The target was a non-heme iron oxygenase ferredoxin subunit, with this sequence: MAFIEVAKLKDLEPGQAKHVKANNQEIAIFNVDGNIYATTNICLHVGGPLGEGNLEGNTITCPWHGWQYDVINGQCKTIPTFKLQTYKVKIENGKIMVDV

The starting design was an 88-residue minibinder: SSRAKRAVKNFARIMIENGVYEEEEMEYALVKIFIDGRDEFFAEPGYTVDSAMDDIIEVFKENGLSEEVINKLKRLREKVKEKVEAAQ

Computed backbone of the complex, before any changes:
Amino acid sequence: MAFIEVAKLKDLEPGQAKHVKANNQEIAIFNVDGNIYATTNICLHVGGPLGEGNLEGNTITCPWHGWQYDVINGQCKTIPTFKLQTYKVKIENGKIMVDV
Amino acid sequence: SSRAKRAVKNFARIMIENGVYEEEEMEYALVKIFIDGRDEFFAEPGYTVDSAMDDIIEVFKENGLSEEVINKLKRLREKVKEKVEAAQ
């Protein structure tokens, strides 16, 4: 596992979500009030792109069927027994780095 | 239909990954995925809730889940089918 640059911090504004790819993983990154979090981009329902969804607070809503997740801990709010894969994030010199 | 089959089998793997083995939890998850995804899973003739339940049971068997867990899925088939059909 290694930290890989996936975006520039300046390109992910507060309240934004983005789909990125690192080490053949489809990853979604989120800016929640200046804090950056990362999950799989693949919605647990039928694979909808979470990074293209609507981020409100720490909740991402999948654009396909509206399944909802907490981006900090990966908890599925739609089916509470489900959890997304999350990834460690660090910021270095204005770069968003994800440990994949 | 092969796309629907793959999506349903993938969901079964997600249930396994999350340890969703209690009957009420399985029921909620199955009903929710089929109702929310009916246009994804059941758009074409020939792939039905019965087909999807068969595929889910197959994935659970392939992943070595106990007969106790498999039997919960078998008992849920008619209830899940009824709830999904009633929502149509």
């Amino acid at each position: 596992m290694a930290f890989i640059e996936v975006a520039k911090l300046k390109d992910l504004e507060p309240g934004q979500a983005k789909h990125v790819k690192a080490n053949n993983q489809e990853i979604a990154i989120f800016n929640v009030d200046g804090n950056i979090y990362a999950t799989t981009n693949i919605c647990l329902h039928v694979g909808g792109p979470l990074g293209e969804g609507n981020l409100e607070g720490n909740t991402i809503t999948c654009p396909w069927h509206g399944w909802q997740y907490d981006v900090i801990n990966g908890q599925c709010k739609t089916i509470p027994t489900f959890k997304l894969q999350t990834y460690k994030v660090k910021i270095e010199n204005g770069k968003i780095m994800v440990d994949v | 239909s092969s796309r629907a089959k793959r999506a349903v089998k993938n969901f079964a793997r997600i249930m396994i990954e999350n340890g969703v083995y209690e009957e009420e939890e399985m029921e909620y998850a199955l009903v929710k995925i089929f109702i929310d995804g009916r246009d994804e899973f059941f758009a074409e003739p020939g792939y039905t809730v019965d087909s999807a339940m068969d595929d889910i049971i197959e994935v659970f068997k392939e992943n070595g889940l106990s007969e106790e867990v498999i039997n919960k899925l078998k008992r849920l088939r008619e209830k899940v089918k009824e709830k999904v059909e009633a929502a149509q």

The site on the target consisted mostly of loops, which supplied L44, H45, V46, H65 and the stretch from T78 to K83, along with W67 from a strand. The binder's first helix and the loop after it gathered around target F82, while its second helix ran from target T81 and I79 across to H45 and V46. All structures and binding effects described here were predicted by a model, and none was measured in an experiment.

The first design carried F11R, in the binder's first helix, and ranked lower than the start. The phenylalanine had rested against target W67 and F82. Arginine instead lay along target L44 and H45 and hydrogen-bonded to their backbone, while binder I33 shifted from target H45 toward W67, I79 and F82. The new hydrogen bonds apparently did not make up for removing a ring from between aromatic neighbors.

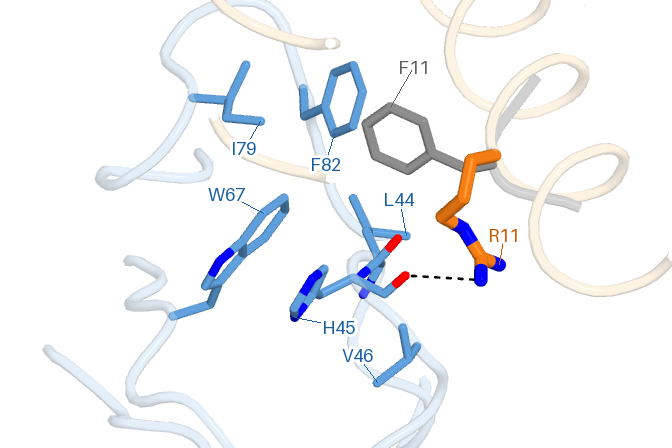
F11R, with the old side chain in gray, the new one in orange, and target residues including L44, H45, W67 and F82 in blue. Here and below, any dashes link polar atoms that lie close in one sampled model; the text goes by what most predictions agree on, which may be fewer bonds.

Y28F, in the second helix, left the ranking about the same and was not kept. Removing the hydroxyl cost a hydrogen bond to the backbone of target T78, and binder E40 lost touch with target H65. The ring still met target I79, which may be the more useful part of this residue's role.

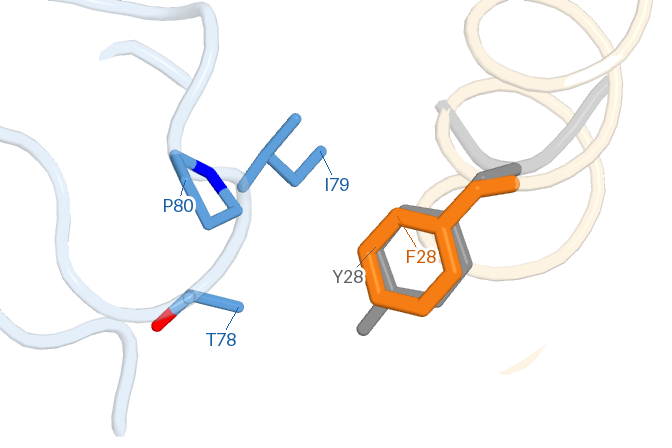
Y28F beside target T78, I79 and P80.

I33L, also in the second helix, was predicted to improve binding greatly and became the running best. Both residues hydrogen-bonded to target H45 through their own backbone, but only isoleucine also pressed against that histidine. Isoleucine branches close to the backbone, so moving the branch outward may have relieved crowding, and leucine generally suits a helix better too.

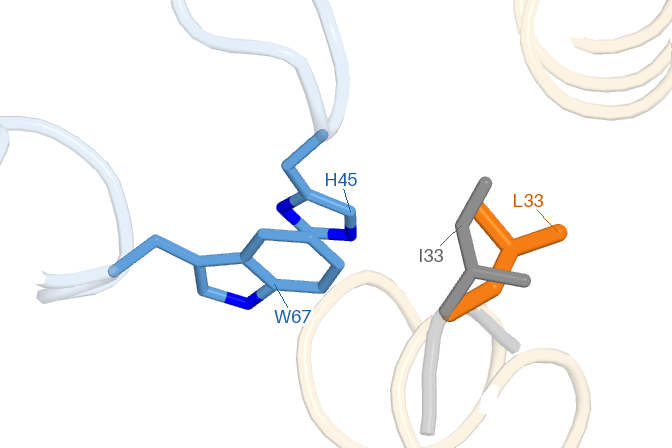
I33L with target H45 and W67.

With L33 in place, Y28F was tried again, and its predicted effect was neutral. The ring stayed against target I79 and the bond to the target's T78 backbone disappeared, again suggesting that this bond contributed little. The running best retained tyrosine.

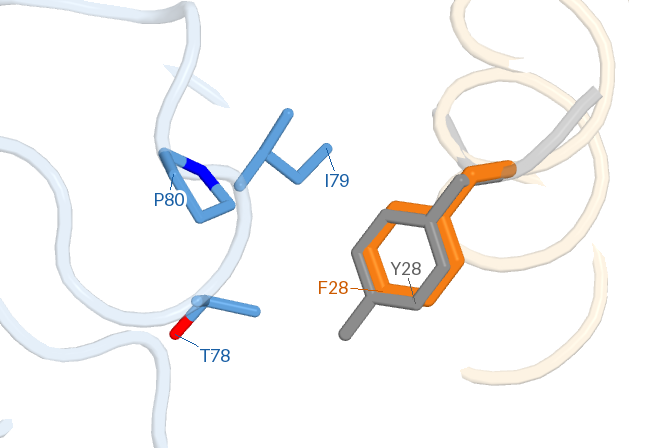
Y28F near target T78, I79 and P80.

The replacement G37D ranked far lower. This second-helix glycine had only grazed target H45, and the model could not place the aspartate version with confidence, so there were no reliable new contacts to interpret. One possibility is that the spot had no room for a charged side chain.

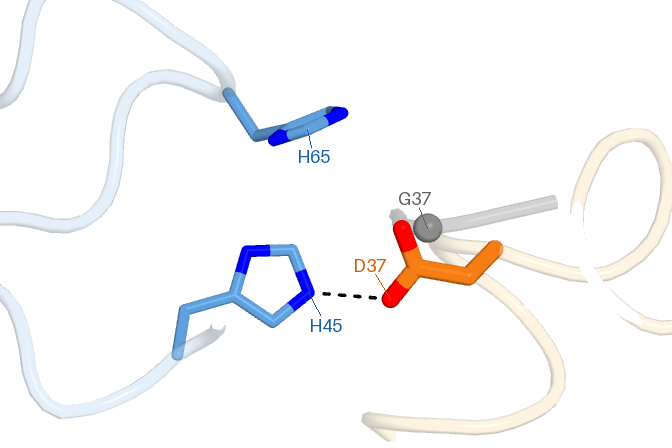
G37D with target H45 and H65.

Next door, R38L had a positive predicted effect and joined L33 in the running best. Neither arginine nor leucine made consistent contact with the target, so the contacts did not explain the gain. An effect on the binder's own helix or charge is possible.

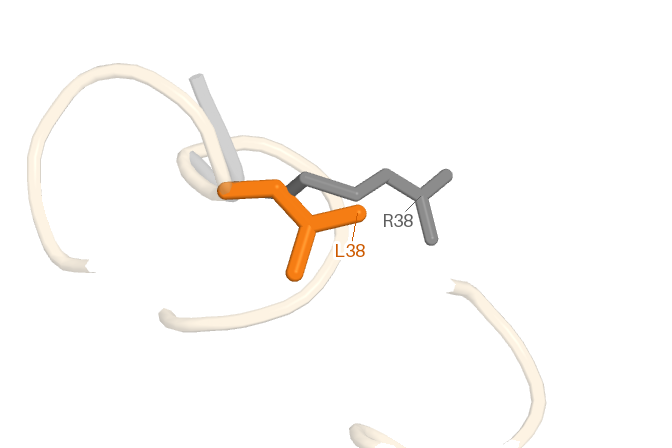
R38L, with no target residue near enough to be drawn.

F11L was predicted to impair binding severely. Leucine still reached target F82 but not W67, and binder N18 lost both its contact with target F82 and its hydrogen bond to the K83 backbone. New contacts from binder K32 to target T78 and binder D36 to target W67 did not compensate. Together with the arginine result, this suggested that position 11 needed a ring broad enough to span both target aromatics.

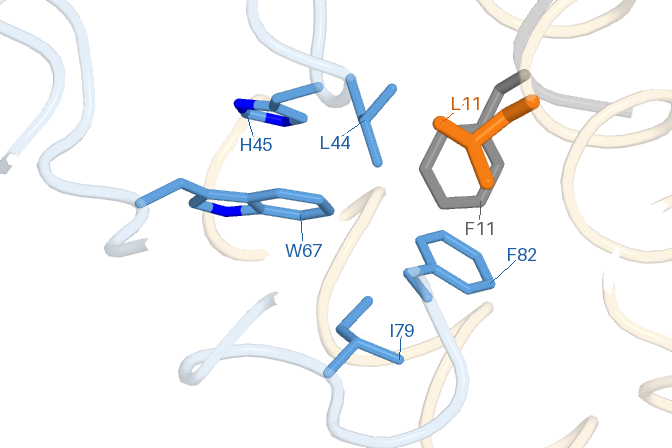
F11L among target residues including W67, I79 and F82.

Shortening a first-helix side chain with I14V made little difference to the ranking. Valine touched target L44 and F82 just as isoleucine had, so the smaller hydrophobic group seemed sufficient. I14 stayed.

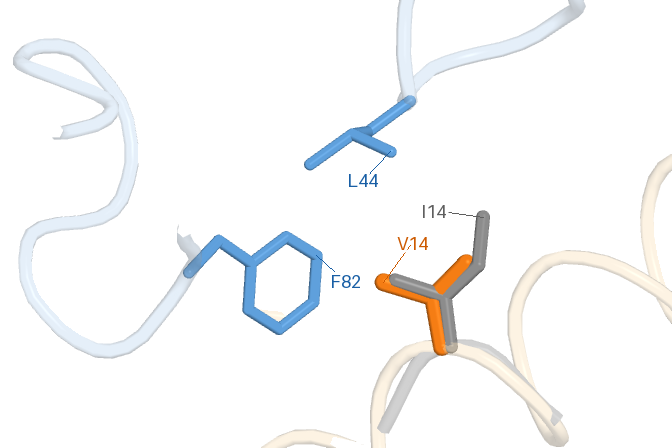
I14V with target L44 and F82.

A design with E17A ranked level with the running best and was set aside. Neither residue at this first-helix position engaged the target in a lasting way, consistent with the charge mattering little there.

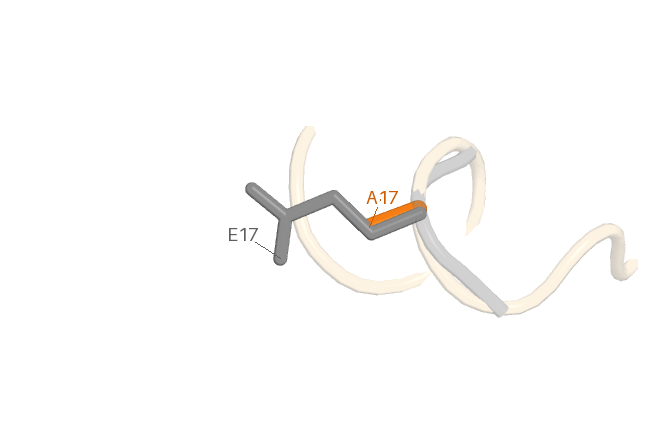
E17A, with no target residue within drawing range.

For K32N, in the second helix, the predicted effect was negative. Asparagine kept lysine's contact with target I79, and binder D36 gained one with target W67, so no lost partner accounted for the drop. Lysine's long hydrocarbon stem may simply cover an isoleucine better than a short polar amide can.

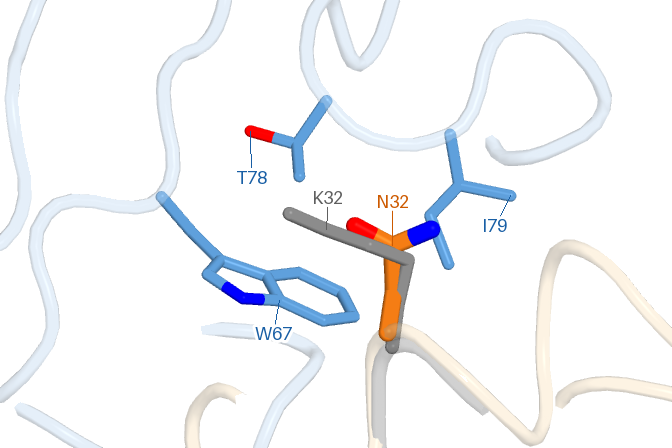
K32N beside target W67, T78 and I79.

Reversing a charge with E25K left predicted binding essentially unchanged, and the replacement was not carried forward. Glutamate and lysine both leaned on target T81 from the second helix, which suggested a contact indifferent to charge.

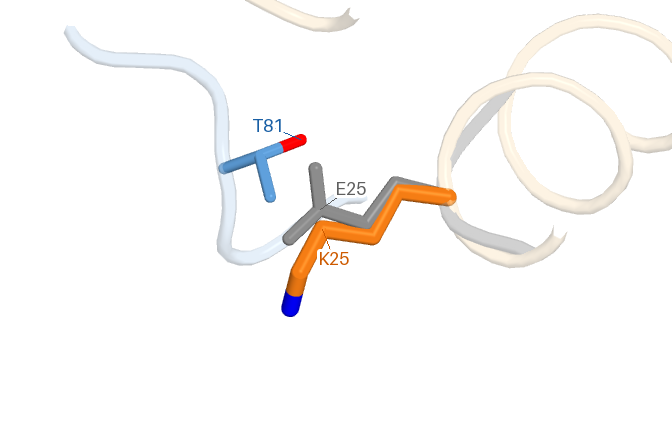
E25K next to target T81.

L33A ranked higher, giving a new running best with A33 and L38. Alanine preserved the backbone hydrogen bond to target H45 and added contact with target W67, while binder K32 picked up target T78. A methyl group plausibly let the helix settle closer to the tryptophan, an example of how a smaller residue can gain a contact.

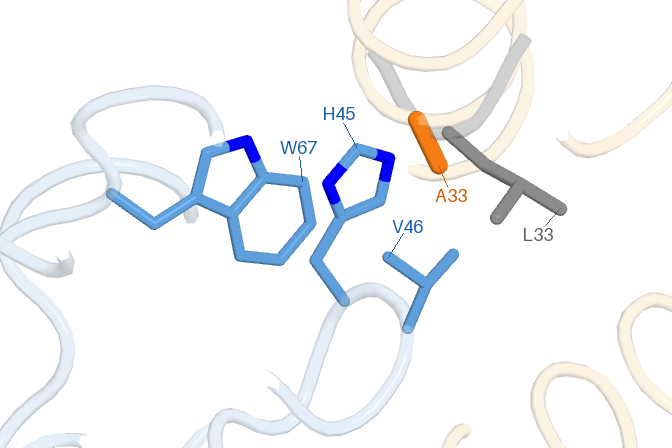
L33A with target H45, V46 and W67.

On this new background, E25K was again neutral in the ranking. Either side chain touched target T81, as before, and glutamate remained.

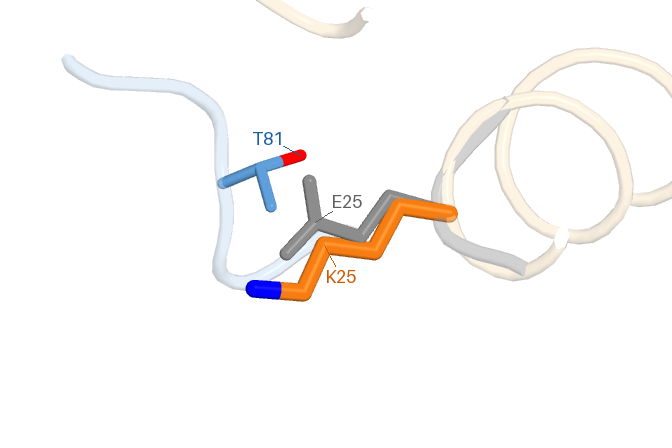
E25K and target T81.

F41H, further along the second helix, had a strongly negative predicted effect. Phenylalanine had covered target H45 and V46, whereas histidine reached only V46, and binder E40 also lost its contact with that valine. The smaller, more polar ring was probably a poorer cover for this patch.

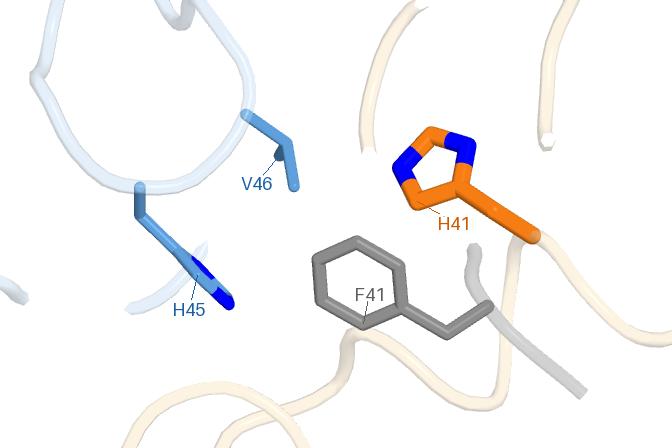
F41H beside target H45 and V46.

The design with E25M ranked neither clearly higher nor lower and was not adopted. Methionine met target T81 as glutamate had. Acidic, basic and nonpolar side chains had now fared alike here, perhaps because all were long and flexible enough to reach the threonine.

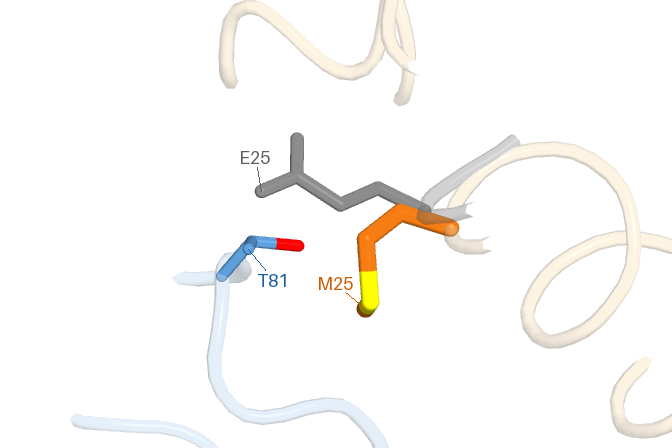
E25M next to target T81.

F41L was predicted to impair binding. Like histidine, leucine held on to target V46 but lost H45, and binder E40 came away from target V46, although binder A7 now touched it. Hydrophobic character alone seemed insufficient, since neither alternative reproduced the reach of the phenyl ring.

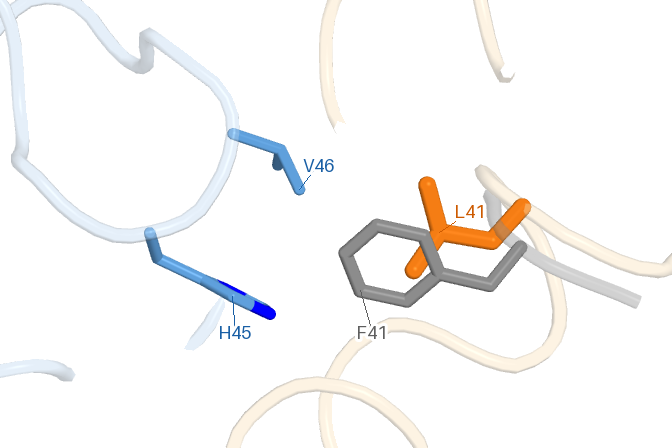
F41L with target H45 and V46.

D36P ranked lower than the running best. Aspartate had hydrogen-bonded to target W67; proline gave that up for a contact with target H65, and binder K32 lost target T78. Proline also lacks the backbone NH that helps hold a helix together, so the cost could have come from the missing bond, a distorted second helix, or both.

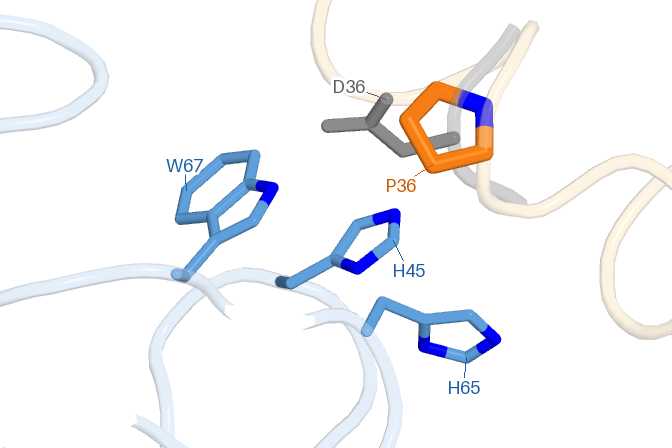
D36P among target H45, H65 and W67.

With A33K, the predicted effect was large and negative. Lysine kept the backbone hydrogen bond to target H45, added a bond to that residue's backbone and lay against it, but gave up alanine's contact with target W67. Elsewhere, binder F11 gained target I79 and binder D36 drew against target W67, yet a busier interface was not a better one. Both lysine and isoleucine pressed on the histidine, while the favored leucine and alanine did not, which pointed to crowding. Partly burying a charge may have added to the cost.

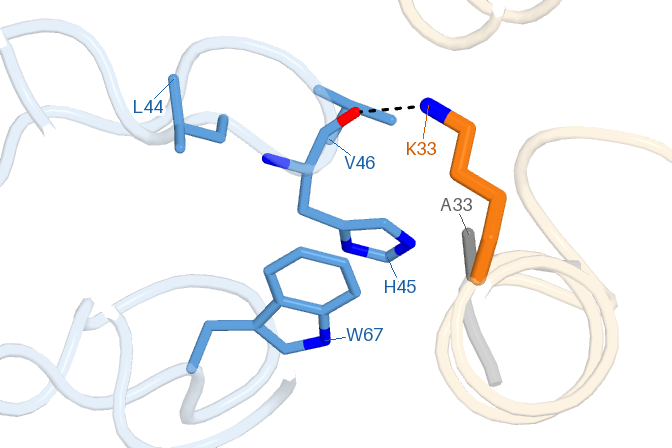
A33K with target L44, H45, V46 and W67.

V20L, in the loop between the binder's first and second helices, ranked about the same and was not kept. Leucine retained valine's contact with target F82 and extended to T81. Meanwhile binder M15 lost target F82, binder E25 lost target T81, and binder Y28 lost its bond to the target's T78 backbone, so the gain and the losses may have canceled.

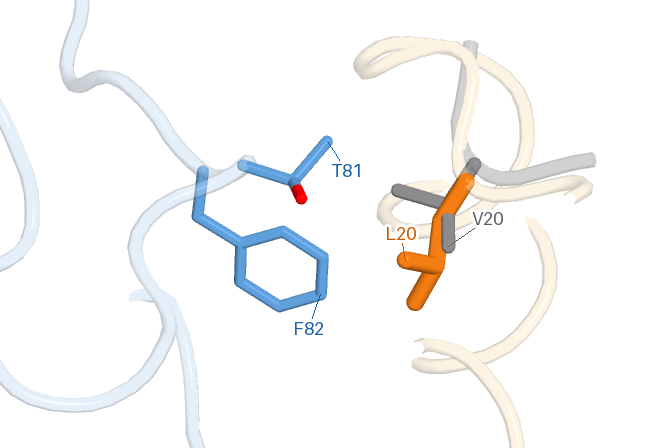
V20L beside target T81 and F82.

The best design overall carried I33A, reached by way of leucine, and R38L. It ranked far higher than the start, and its interface was predicted with confidence. Its sequence was: SSRAKRAVKNFARIMIENGVYEEEEMEYALVKAFIDGLDEFFAEPGYTVDSAMDDIIEVFKENGLSEEVINKLKRLREKVKEKVEAAQ

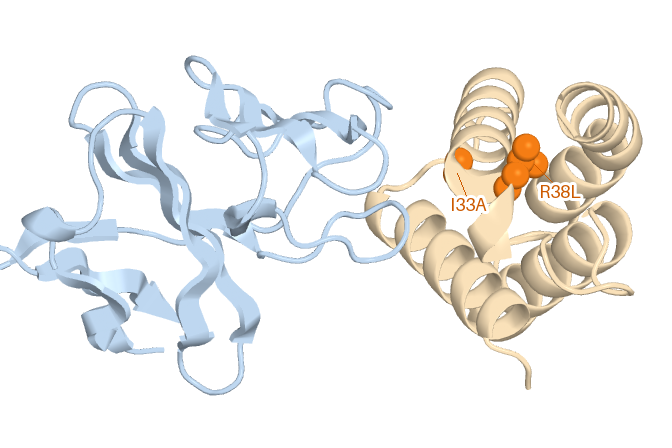
The whole final complex, with the target in pale blue, the binder in pale orange and the side chains changed by I33A and R38L as orange spheres.

For this target, the predictions favored phenylalanine at binder position 11, spanning target W67 and F82, and at position 41, covering target H45 and V46. Binder I14, M15, N18, V20 and A29 completed the surroundings of target F82, with valine tolerated at 14 and leucine at 20. Along the second helix, the preferred designs had a ring at 28 and a long side chain at 32 against target I79, and an aspartate at 36 to hydrogen-bond with target W67. Leucine beat arginine at 38 without a clear interface role, while the replacements at 17 and 25 hardly mattered.

Near target H45, the predictions favored small binder residues: alanine at 33, with its backbone bonded to the histidine, and glycine at 37. They argued against isoleucine or lysine at 33, aspartate at 37, asparagine at 32, proline at 36, and giving up either phenylalanine at 11 or 41.